# Shaping a nanobody against TraM

Our target is TraM, a transcriptional repressor from Agrobacterium fabrum: MESEDATLTKKVELRPLVGLTRGLHPADLEKLTIDAIRAHRRLVEKADELFQALPESYKSGKEVGGPQHLCYIEASIEMHAQMSAVSTLISILGYIPNATVN

Our starting binder is this nanobody: QVQLQESGGGLVQAGGSLRLSCAASGRTNRLIGYGWYRQAPGKEREFVATIYSNGLTNYADSVKGRFTISRDNAKNTVYLQMNSLKPEDTAVYYCAASRDIPTVLSRRAEEYDYWGQGTQVTVSS

Predicted starting complex, target first:
């Protein structure tokens, strides 16, 4: 019981998703969740591509700032925000859907 | 390409402590989670702990309060601090990593793409 309460408390910052999806047909919720997983995969690849394109001094942390570095940071922020959304949607759905992509 | 290398295993008496390390190299920026798994002879590989790139952690009930998973981003290294060790903790410990949220959430070893070679932990009575 206590761990369930702690888990619910940790997910309070994502409660708009709980309300937004309330009452959805299970098939619609599953589709939404699968689409979110696939979107996160694309954001991971985008952020990684931008990281790999940085000069080595930026990858090592010796230099910071500027438009290219900010572009990578923005992509990383989007990726991490989507990670939270995916985790919440899977929790609402109650199982991990099959989101296999070749 | 991602490579994982475990270290820090060994022989320890019950009640003792040990810290395992998992050094990640290669294209690690895509990884969103790491896990520790263990396998005793004749048993299936068992979930121990996970850590996400955002710092969230999860543990198997059998190790809660005794084991702590942590990460040093500067070194691309994940640690498993094991305290109050018991003979039943004896196993080969494996580090795993994934780019995929469903994999880390499922705790299913067979879904992880990247694995280390394992490090032996032996806890004597």
């Amino acid at each position: 019981m206590e761990s369930e309460d702690a888990t619910l408390t940790k997910k309070v910052e994502l409660r708009p998703l709980v309300g937004l999806t309330r009452g959805l047909h299970p098939a619609d919720l599953e589709k939404l969740t699968i689409d979110a997983i696939r979107a996160h995969r694309r954001l991971v690849e985008k952020a990684d591509e931008l990281f790999q394109a940085l000069p080595e001094s930026y990858k090592s942390g010796k230099e910071v700032g500027g438009p290219q570095h900010l572009c990578y940071i923005e992509a990383s922020i989007e990726m991490h925000a989507q990670m939270s959304a995916v985790s919440t949607l899977i929790s609402i759905l109650g199982y991990i859907p099959n989101a296999t992509v070749n | 390409q991602v490579q994982l290398q475990e270290s820090g295993g060994g022989l320890v008496q019950a009640g003792g402590s040990l810290r395992l390390s998992c050094a990640a190299s290669g294209r690690t920026n895509r990884l969103i989670g790491y896990g520790w798994y263990r396998q005793a002879p004749g048993k299936e590989r068992e979930f121990v702990a996970t850590i996400y790139s955002n710092g969230l952690t999860n543990y198997a009930d059998s190790v809660k309060g005794r084991f702590t998973i942590s990460r040093d981003n500067a070194k691309n290294t994940v640690y498993l601090q094991m305290n109050s060790l018991k003979p039943e903790d004896t196993a080969v410990y494996y580090c795993a990593a994934s780019r995929d949220i469903p994999t880390v959430l499922s705790r299913r070893a067979e879904e992880y793409d990247y694995w280390g070679q394992g490090t032996q932990v032996t806890v004597s009575s």

The site lies mostly on target helices. The nanobody's CDR1 loop faces the target's acidic E45 and D48 and aromatic F51 and Y72, while CDR3 reaches a largely nonpolar surface that includes target I37, M83, V86 and I90. Numbering runs sequentially along each chain, without an antibody scheme.

Every structure and outcome we discuss is a computer prediction, and none comes from an experiment. Each round mutates the best design so far, which we call the parent.

## Round 1: L105F

We begin in CDR3, where L105 rests against target I90. Following L105F, the binder is predicted to bind less tightly. The variant cannot be placed on the target with confidence, so we have no contacts to explain why. We keep the parent.

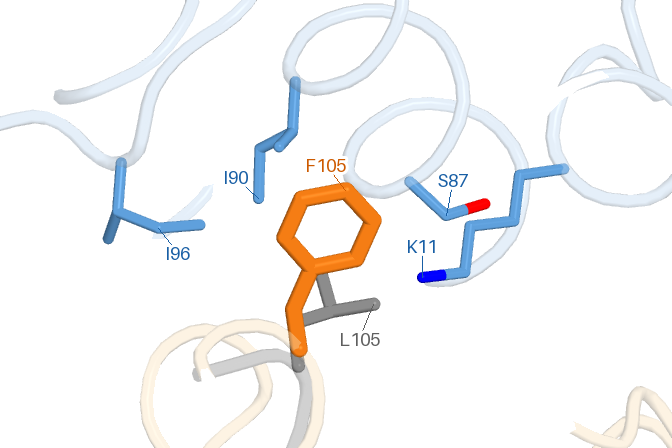
L105F, with the old side chain in gray, the new one in orange, and target K11, S87, I90 and I96 in blue. These views use one predicted model apiece and draw its polar contacts as dashes; the text counts only contacts that most of the models share.

## Round 2: R99H

R99, also in CDR3, forms a salt bridge with target E45. The modelled grip of the R99H variant neither tightens nor loosens appreciably. Histidine finds no lasting partner, and binder R30 loses its bridge to target D48, so these two bridges seem dispensable here. The parent stays.

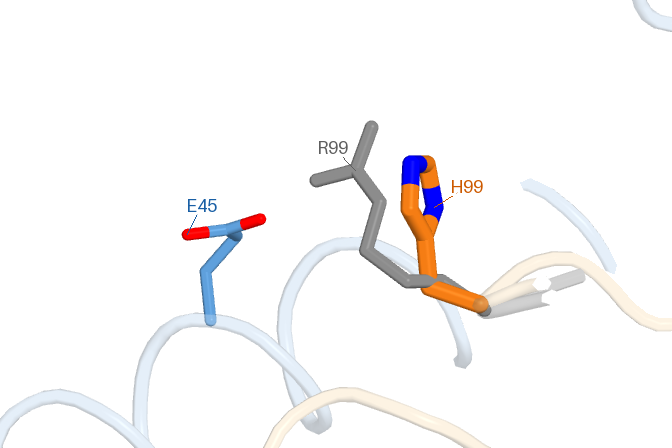
R99H beside target E45.

## Round 3: R27L and I32Y

In CDR1, R27 bridges to target D48 and lies against D48 and Q52, while I32 touches target M83. Together, these substitutions greatly reduce predicted affinity, and no reliable pose emerges. Lost charge or added bulk could be responsible, but we cannot separate them. We keep neither.

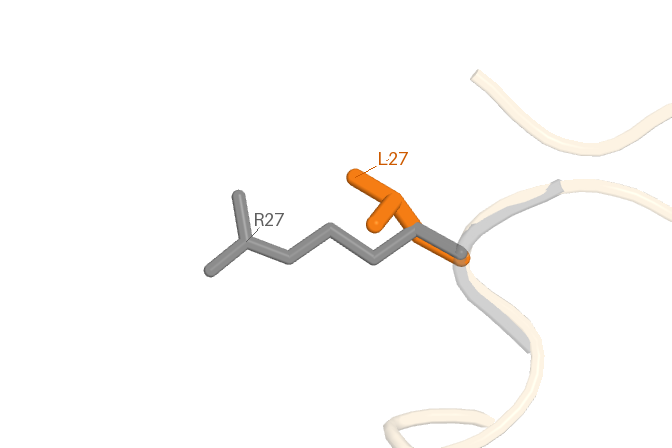
R27L, with the old binder laid onto the new pose and no target residue near enough to draw.

## Round 4: N29R and I32L

N29, in CDR1, touches target F51 and hydrogen-bonds to target Y72, and I32 sits on target M83. Carrying both mutations, the binder is expected to bind far worse than the parent. Its placement is again uncertain, and neither mutation can be singled out. Both are dropped.

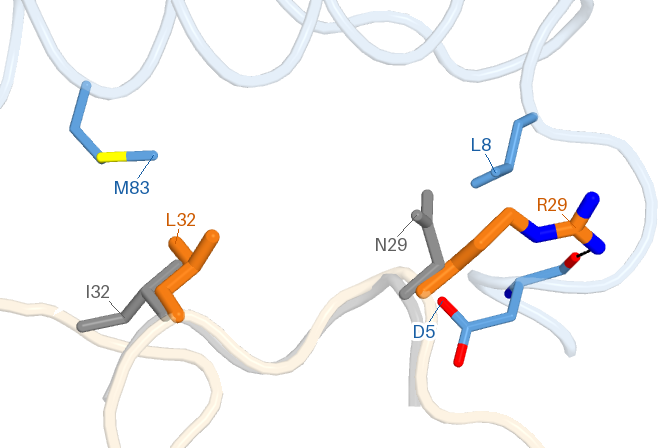
N29R and I32L, with the old binder laid onto the new pose, near target D5, L8 and M83.

## Round 5: L56D

Now to CDR2, where L56 has no consistent target contact. The computed binding outlook for L56D is likely negative. Aspartate reaches target K10 and K11, with hydrogen bonds to their backbone, but binder R27 stops packing on target D48 and binder R99 loses its bridge. The new contacts may come at the expense of the main site. Leucine stays.

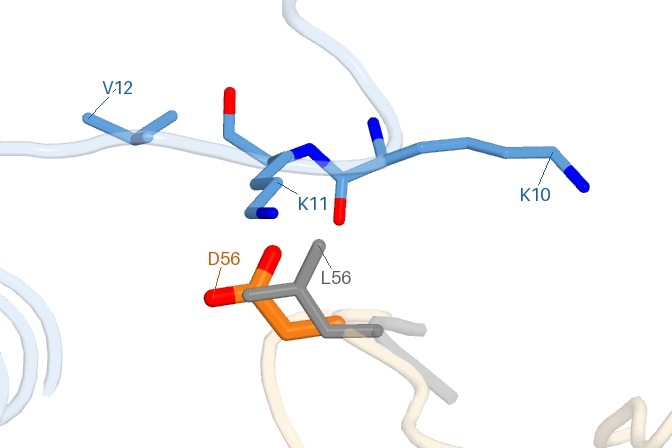
L56D with target K10, K11 and V12.

## Round 6: P102V

P102, in CDR3, lies against target I37 and I96. If the binder undergoes P102V, its complex is predicted to form more readily. Valine keeps the I37 contact, and binder I32 gains target V44, although binder R27 and L105 lose some packing. Perhaps removing proline's ring lets the loop settle while staying nonpolar. This becomes the parent.

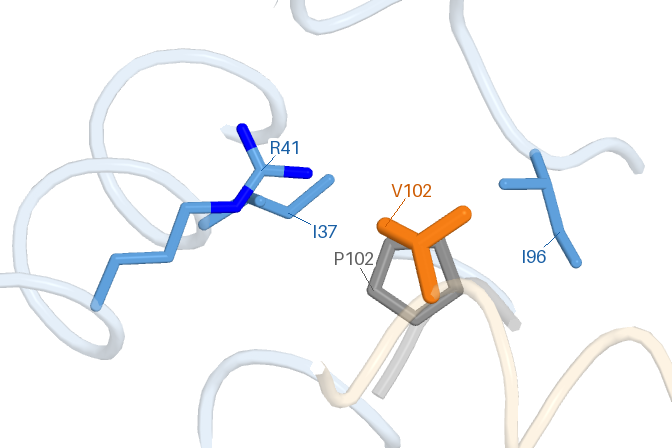
P102V with target I37, R41 and I96.

## Round 7: N54H

N54, in CDR2, touches target M83. Following N54H, the binder is predicted to bind more tightly. Histidine keeps that contact, adds target H80 and hydrogen-bonds to target E13. A ring that can both pack and hydrogen-bond plausibly suits this partly polar surface. We carry N54H forward alongside P102V.

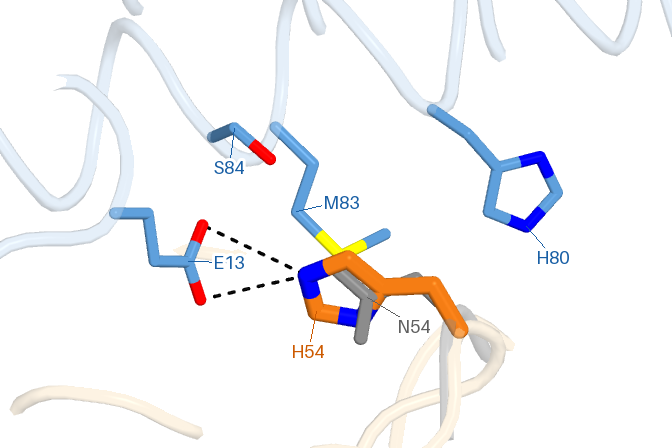
N54H with target E13, H80, M83 and S84.

## Round 8: L56D

In this parent, L56 just grazes target E13. The predicted grip of the L56D variant loosens. Aspartate only brushes target K11, while binder H54 loses its bond to target E13 and binder I32 leaves target M83. A negative charge near that glutamate may be unwelcome. We keep leucine.

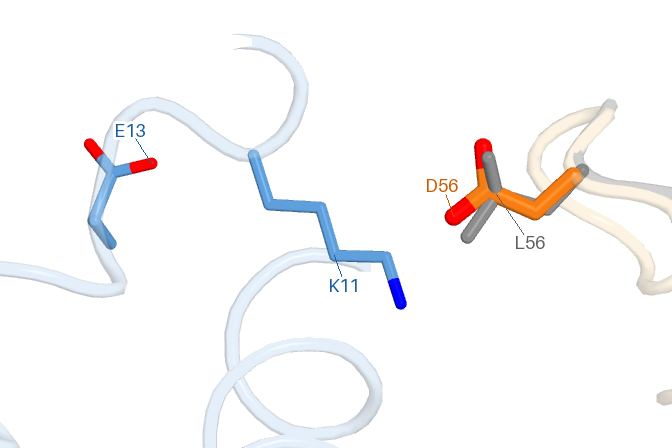
L56D with target K11 and E13.

## Round 9: L105F

Binder L105 now rests on target S87. The L105F substitution reduces predicted affinity. The ring reaches target I90 and I96, but binder S53 and H54 lose contacts with target H80, and binder I101 loses target H40. Fitting the larger ring may disturb this parent's other contacts, and we set it aside.

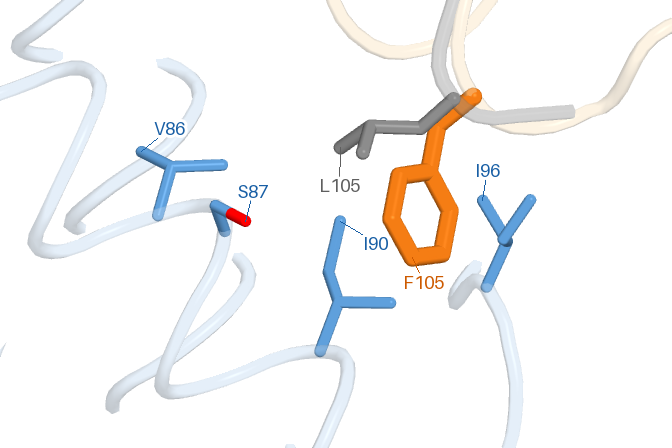
L105F with target V86, S87, I90 and I96.

## Round 10: H54N and L56D

Binder H54 touches target H80 and M83 and bonds to target E13, which binder L56 grazes. Carrying H54N and L56D, the binder is expected to bind much like the parent, which stays.

Asparagine keeps only target M83, while aspartate packs against target K11 and bonds to its backbone. Notice that each change alone is unfavorable, so their effects do not simply add. Perhaps aspartate is easier to accommodate when there is no histidine bond to disrupt.

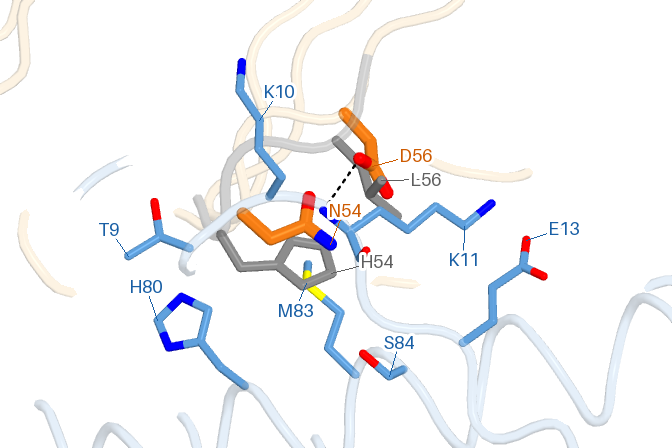
H54N and L56D with target residues including K11, E13, H80 and M83.

## Round 11: H54F

Again we replace H54, the partner of target E13, H80 and M83. The computed outlook for H54F is likely negative. Phenylalanine retains only H80. It offers a ring without hydrogen-bonding atoms, which suggests that histidine's polarity matters. Histidine stays.

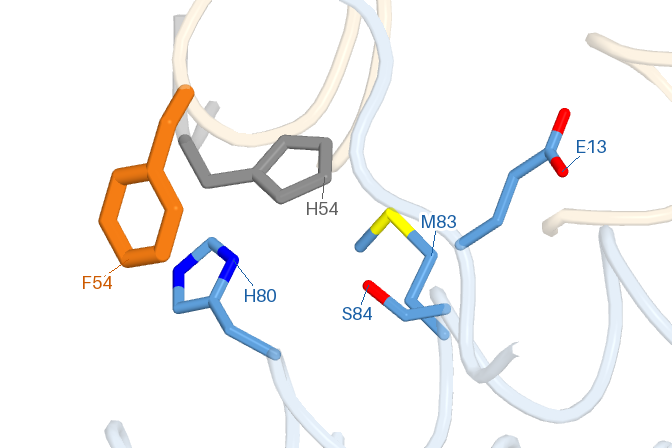
H54F with target E13, H80, M83 and S84.

## Round 12: R27H

Back in CDR1, R27 bridges to target D48 and leans on target Q52. With R27H, the complex is predicted to form far less readily. Histidine touches and hydrogen-bonds to both residues, but the salt bridge is gone, as are CDR2's contacts with target H80. A mostly neutral ring seems a poor substitute for arginine, which we keep.

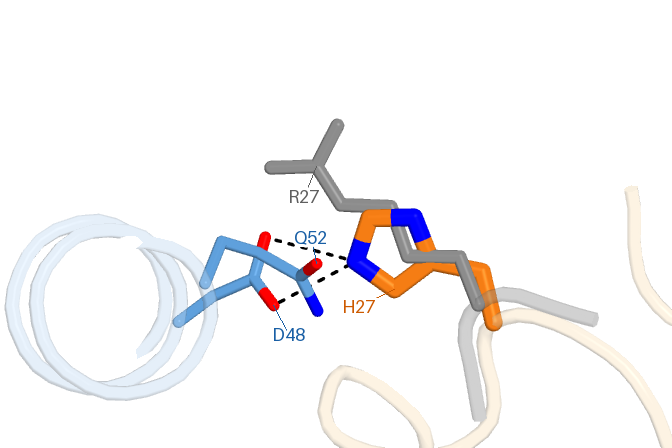
R27H with target D48 and Q52.

## Round 13: H54N and L105F

Binder H54 contacts target E13, H80 and M83, and binder L105 contacts target S87. Following both mutations, the binder is predicted to bind less tightly. Asparagine holds only M83, phenylalanine touches target K11, S87 and I90, and binder S53 loses its bond to target H80. Each change is also unfavorable alone in this parent, so both may contribute. Neither is kept.

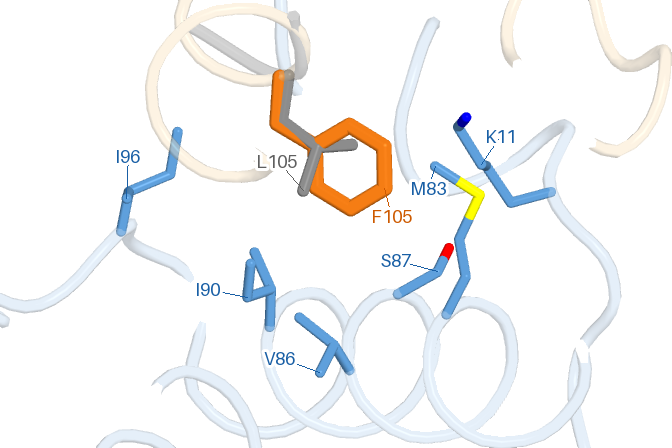
L105F with target K11, M83, V86, S87, I90 and I96.

## Round 14: S53V

S53, in CDR2, hydrogen-bonds to target H80. The modelled grip of the S53V variant loosens. Valine lies against target H80 and M83 but has no hydroxyl, and binder H54 shifts from target H80 to S84. The added packing apparently does not repay the lost bond. Serine stays.

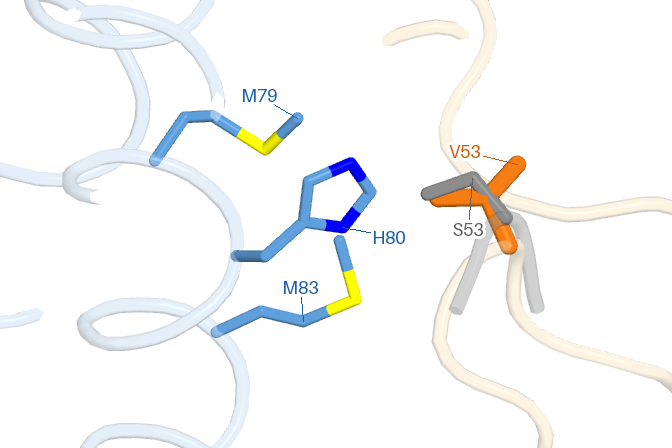
S53V with target M79, H80 and M83.

## Round 15: R27K

We return to R27, with its bridge to target D48 and its contact with target Q52. The R27K substitution sharply reduces predicted affinity. Lysine makes no stable target contact, and CDR2 again loses target H80. Positive charge alone seems insufficient, and arginine's reach and broad guanidinium group probably matter too. The parent stays.

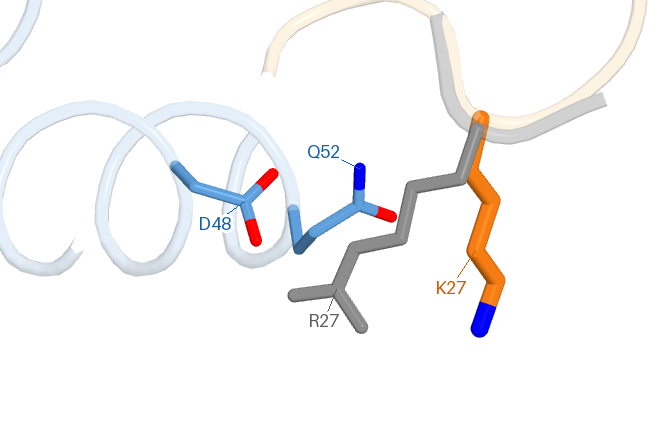
R27K with target D48 and Q52.

## Round 16: R30F and L105S

R30, in CDR1, bridges to target E45 and touches target D48, while binder L105 sits on target S87. Carrying both mutations, the binder is expected to bind far worse. The pose shifts, with phenylalanine on target A47, D48 and M79 and serine on target I96. Losing a charge beside the acidic patch is a plausible cause, but so is shrinking the leucine. We drop both.

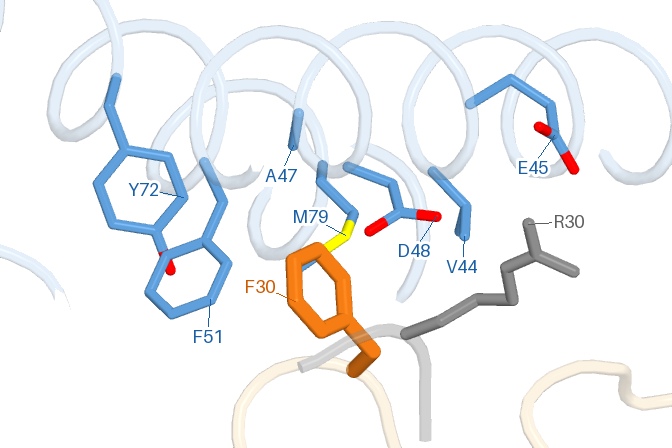
R30F with target residues including E45, A47, D48 and M79.

## Round 17: Y52F and L105F

Y52, in CDR2, lies against target M83, and binder L105 against target S87. The computed outlook for this pair is likely positive, and it becomes the parent. F52 keeps target M83, while F105 spans target S87, I90 and I96.

Compare round 9, where L105F alone hurt the same parent. Removing the hydroxyl at binder position 52 therefore helps when F105 is present, though the contacts do not show why. We have no test of Y52F alone.

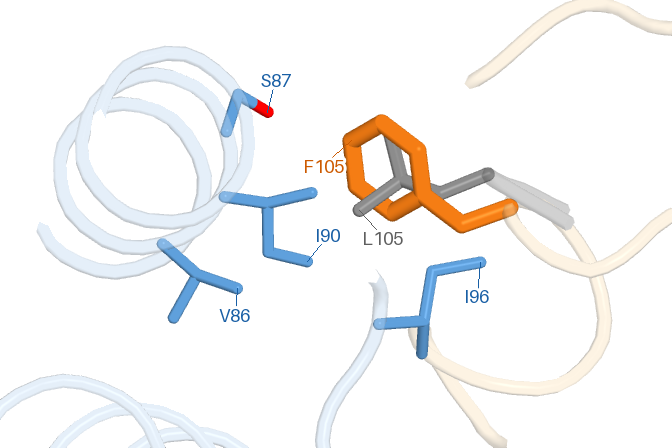
L105F with target V86, S87, I90 and I96.

## Round 18: H54F

In the new parent, H54 touches target M83 and S84 and hydrogen-bonds to target S87. If the binder undergoes H54F, its complex is predicted to form less readily. Phenylalanine keeps only M83, and binder I32 loses target H40 and M79. Histidine's partner has changed since round 11, yet hydrogen bonding again seems useful. We keep histidine.

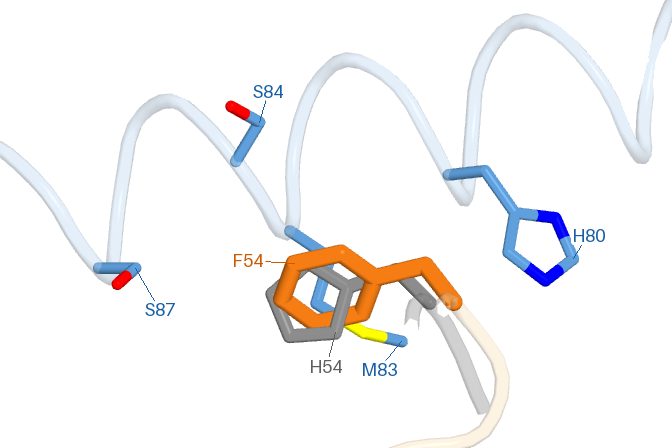
H54F with target H80, M83, S84 and S87.

## Round 19: N29P

Binder N29 rests on target F51 and Y72 and hydrogen-bonds to the latter. Following N29P, the binder is predicted to bind less tightly. Proline keeps only F51, and the bridges from binder R27 to target D48 and from binder R30 to target E45 break. Its rigid backbone may reshape CDR1. The parent stays.

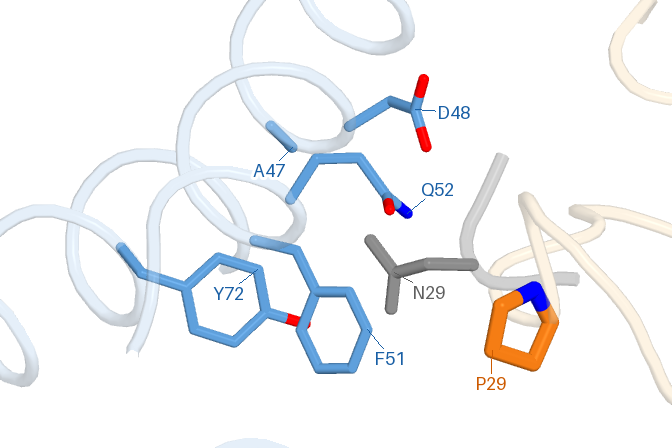
N29P with target A47, D48, F51, Q52 and Y72.

## P102V, N54H, Y52F and L105F together

The best design carries these four mutations and is predicted to bind far better than the start, with a confidently modelled interface.

Here is its sequence: QVQLQESGGGLVQAGGSLRLSCAASGRTNRLIGYGWYRQAPGKEREFVATIFSHGLTNYADSVKGRFTISRDNAKNTVYLQMNSLKPEDTAVYYCAASRDIVTVFSRRAEEYDYWGQGTQVTVSS

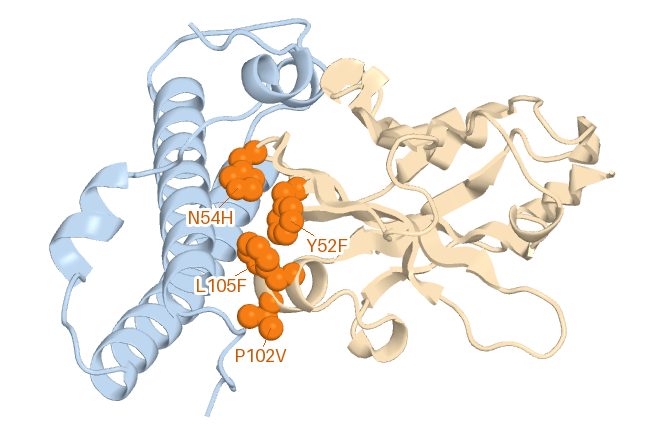
The whole final complex, with the target in pale blue, the binder in pale orange, and side chains that differ from the start as orange spheres.

So what does TraM want from a binder? At its acidic patch, E45 and D48, the predictions favor arginines: clearly at binder position 27, and more tentatively at 30. Between them, binder N29 supplies a small polar partner for target Y72.

Around target H80 and M83, they favor side chains that can hydrogen-bond, binder S53 and H54, beside nonpolar packing from binder I32, F52 and I101. In CDR3, they favor valine at 102 against target I37, and phenylalanine at 105 against target I90 and I96, the latter only in company with F52. Binder D100 bridges to target R41, though its importance is untested.

The predictions argue against histidine or lysine at binder position 27, proline at 29, purely nonpolar replacements at 53 and 54, and aspartate alone at 56. Several of these make new contacts while existing ones disappear, so judge each mutation by what happens across the whole interface.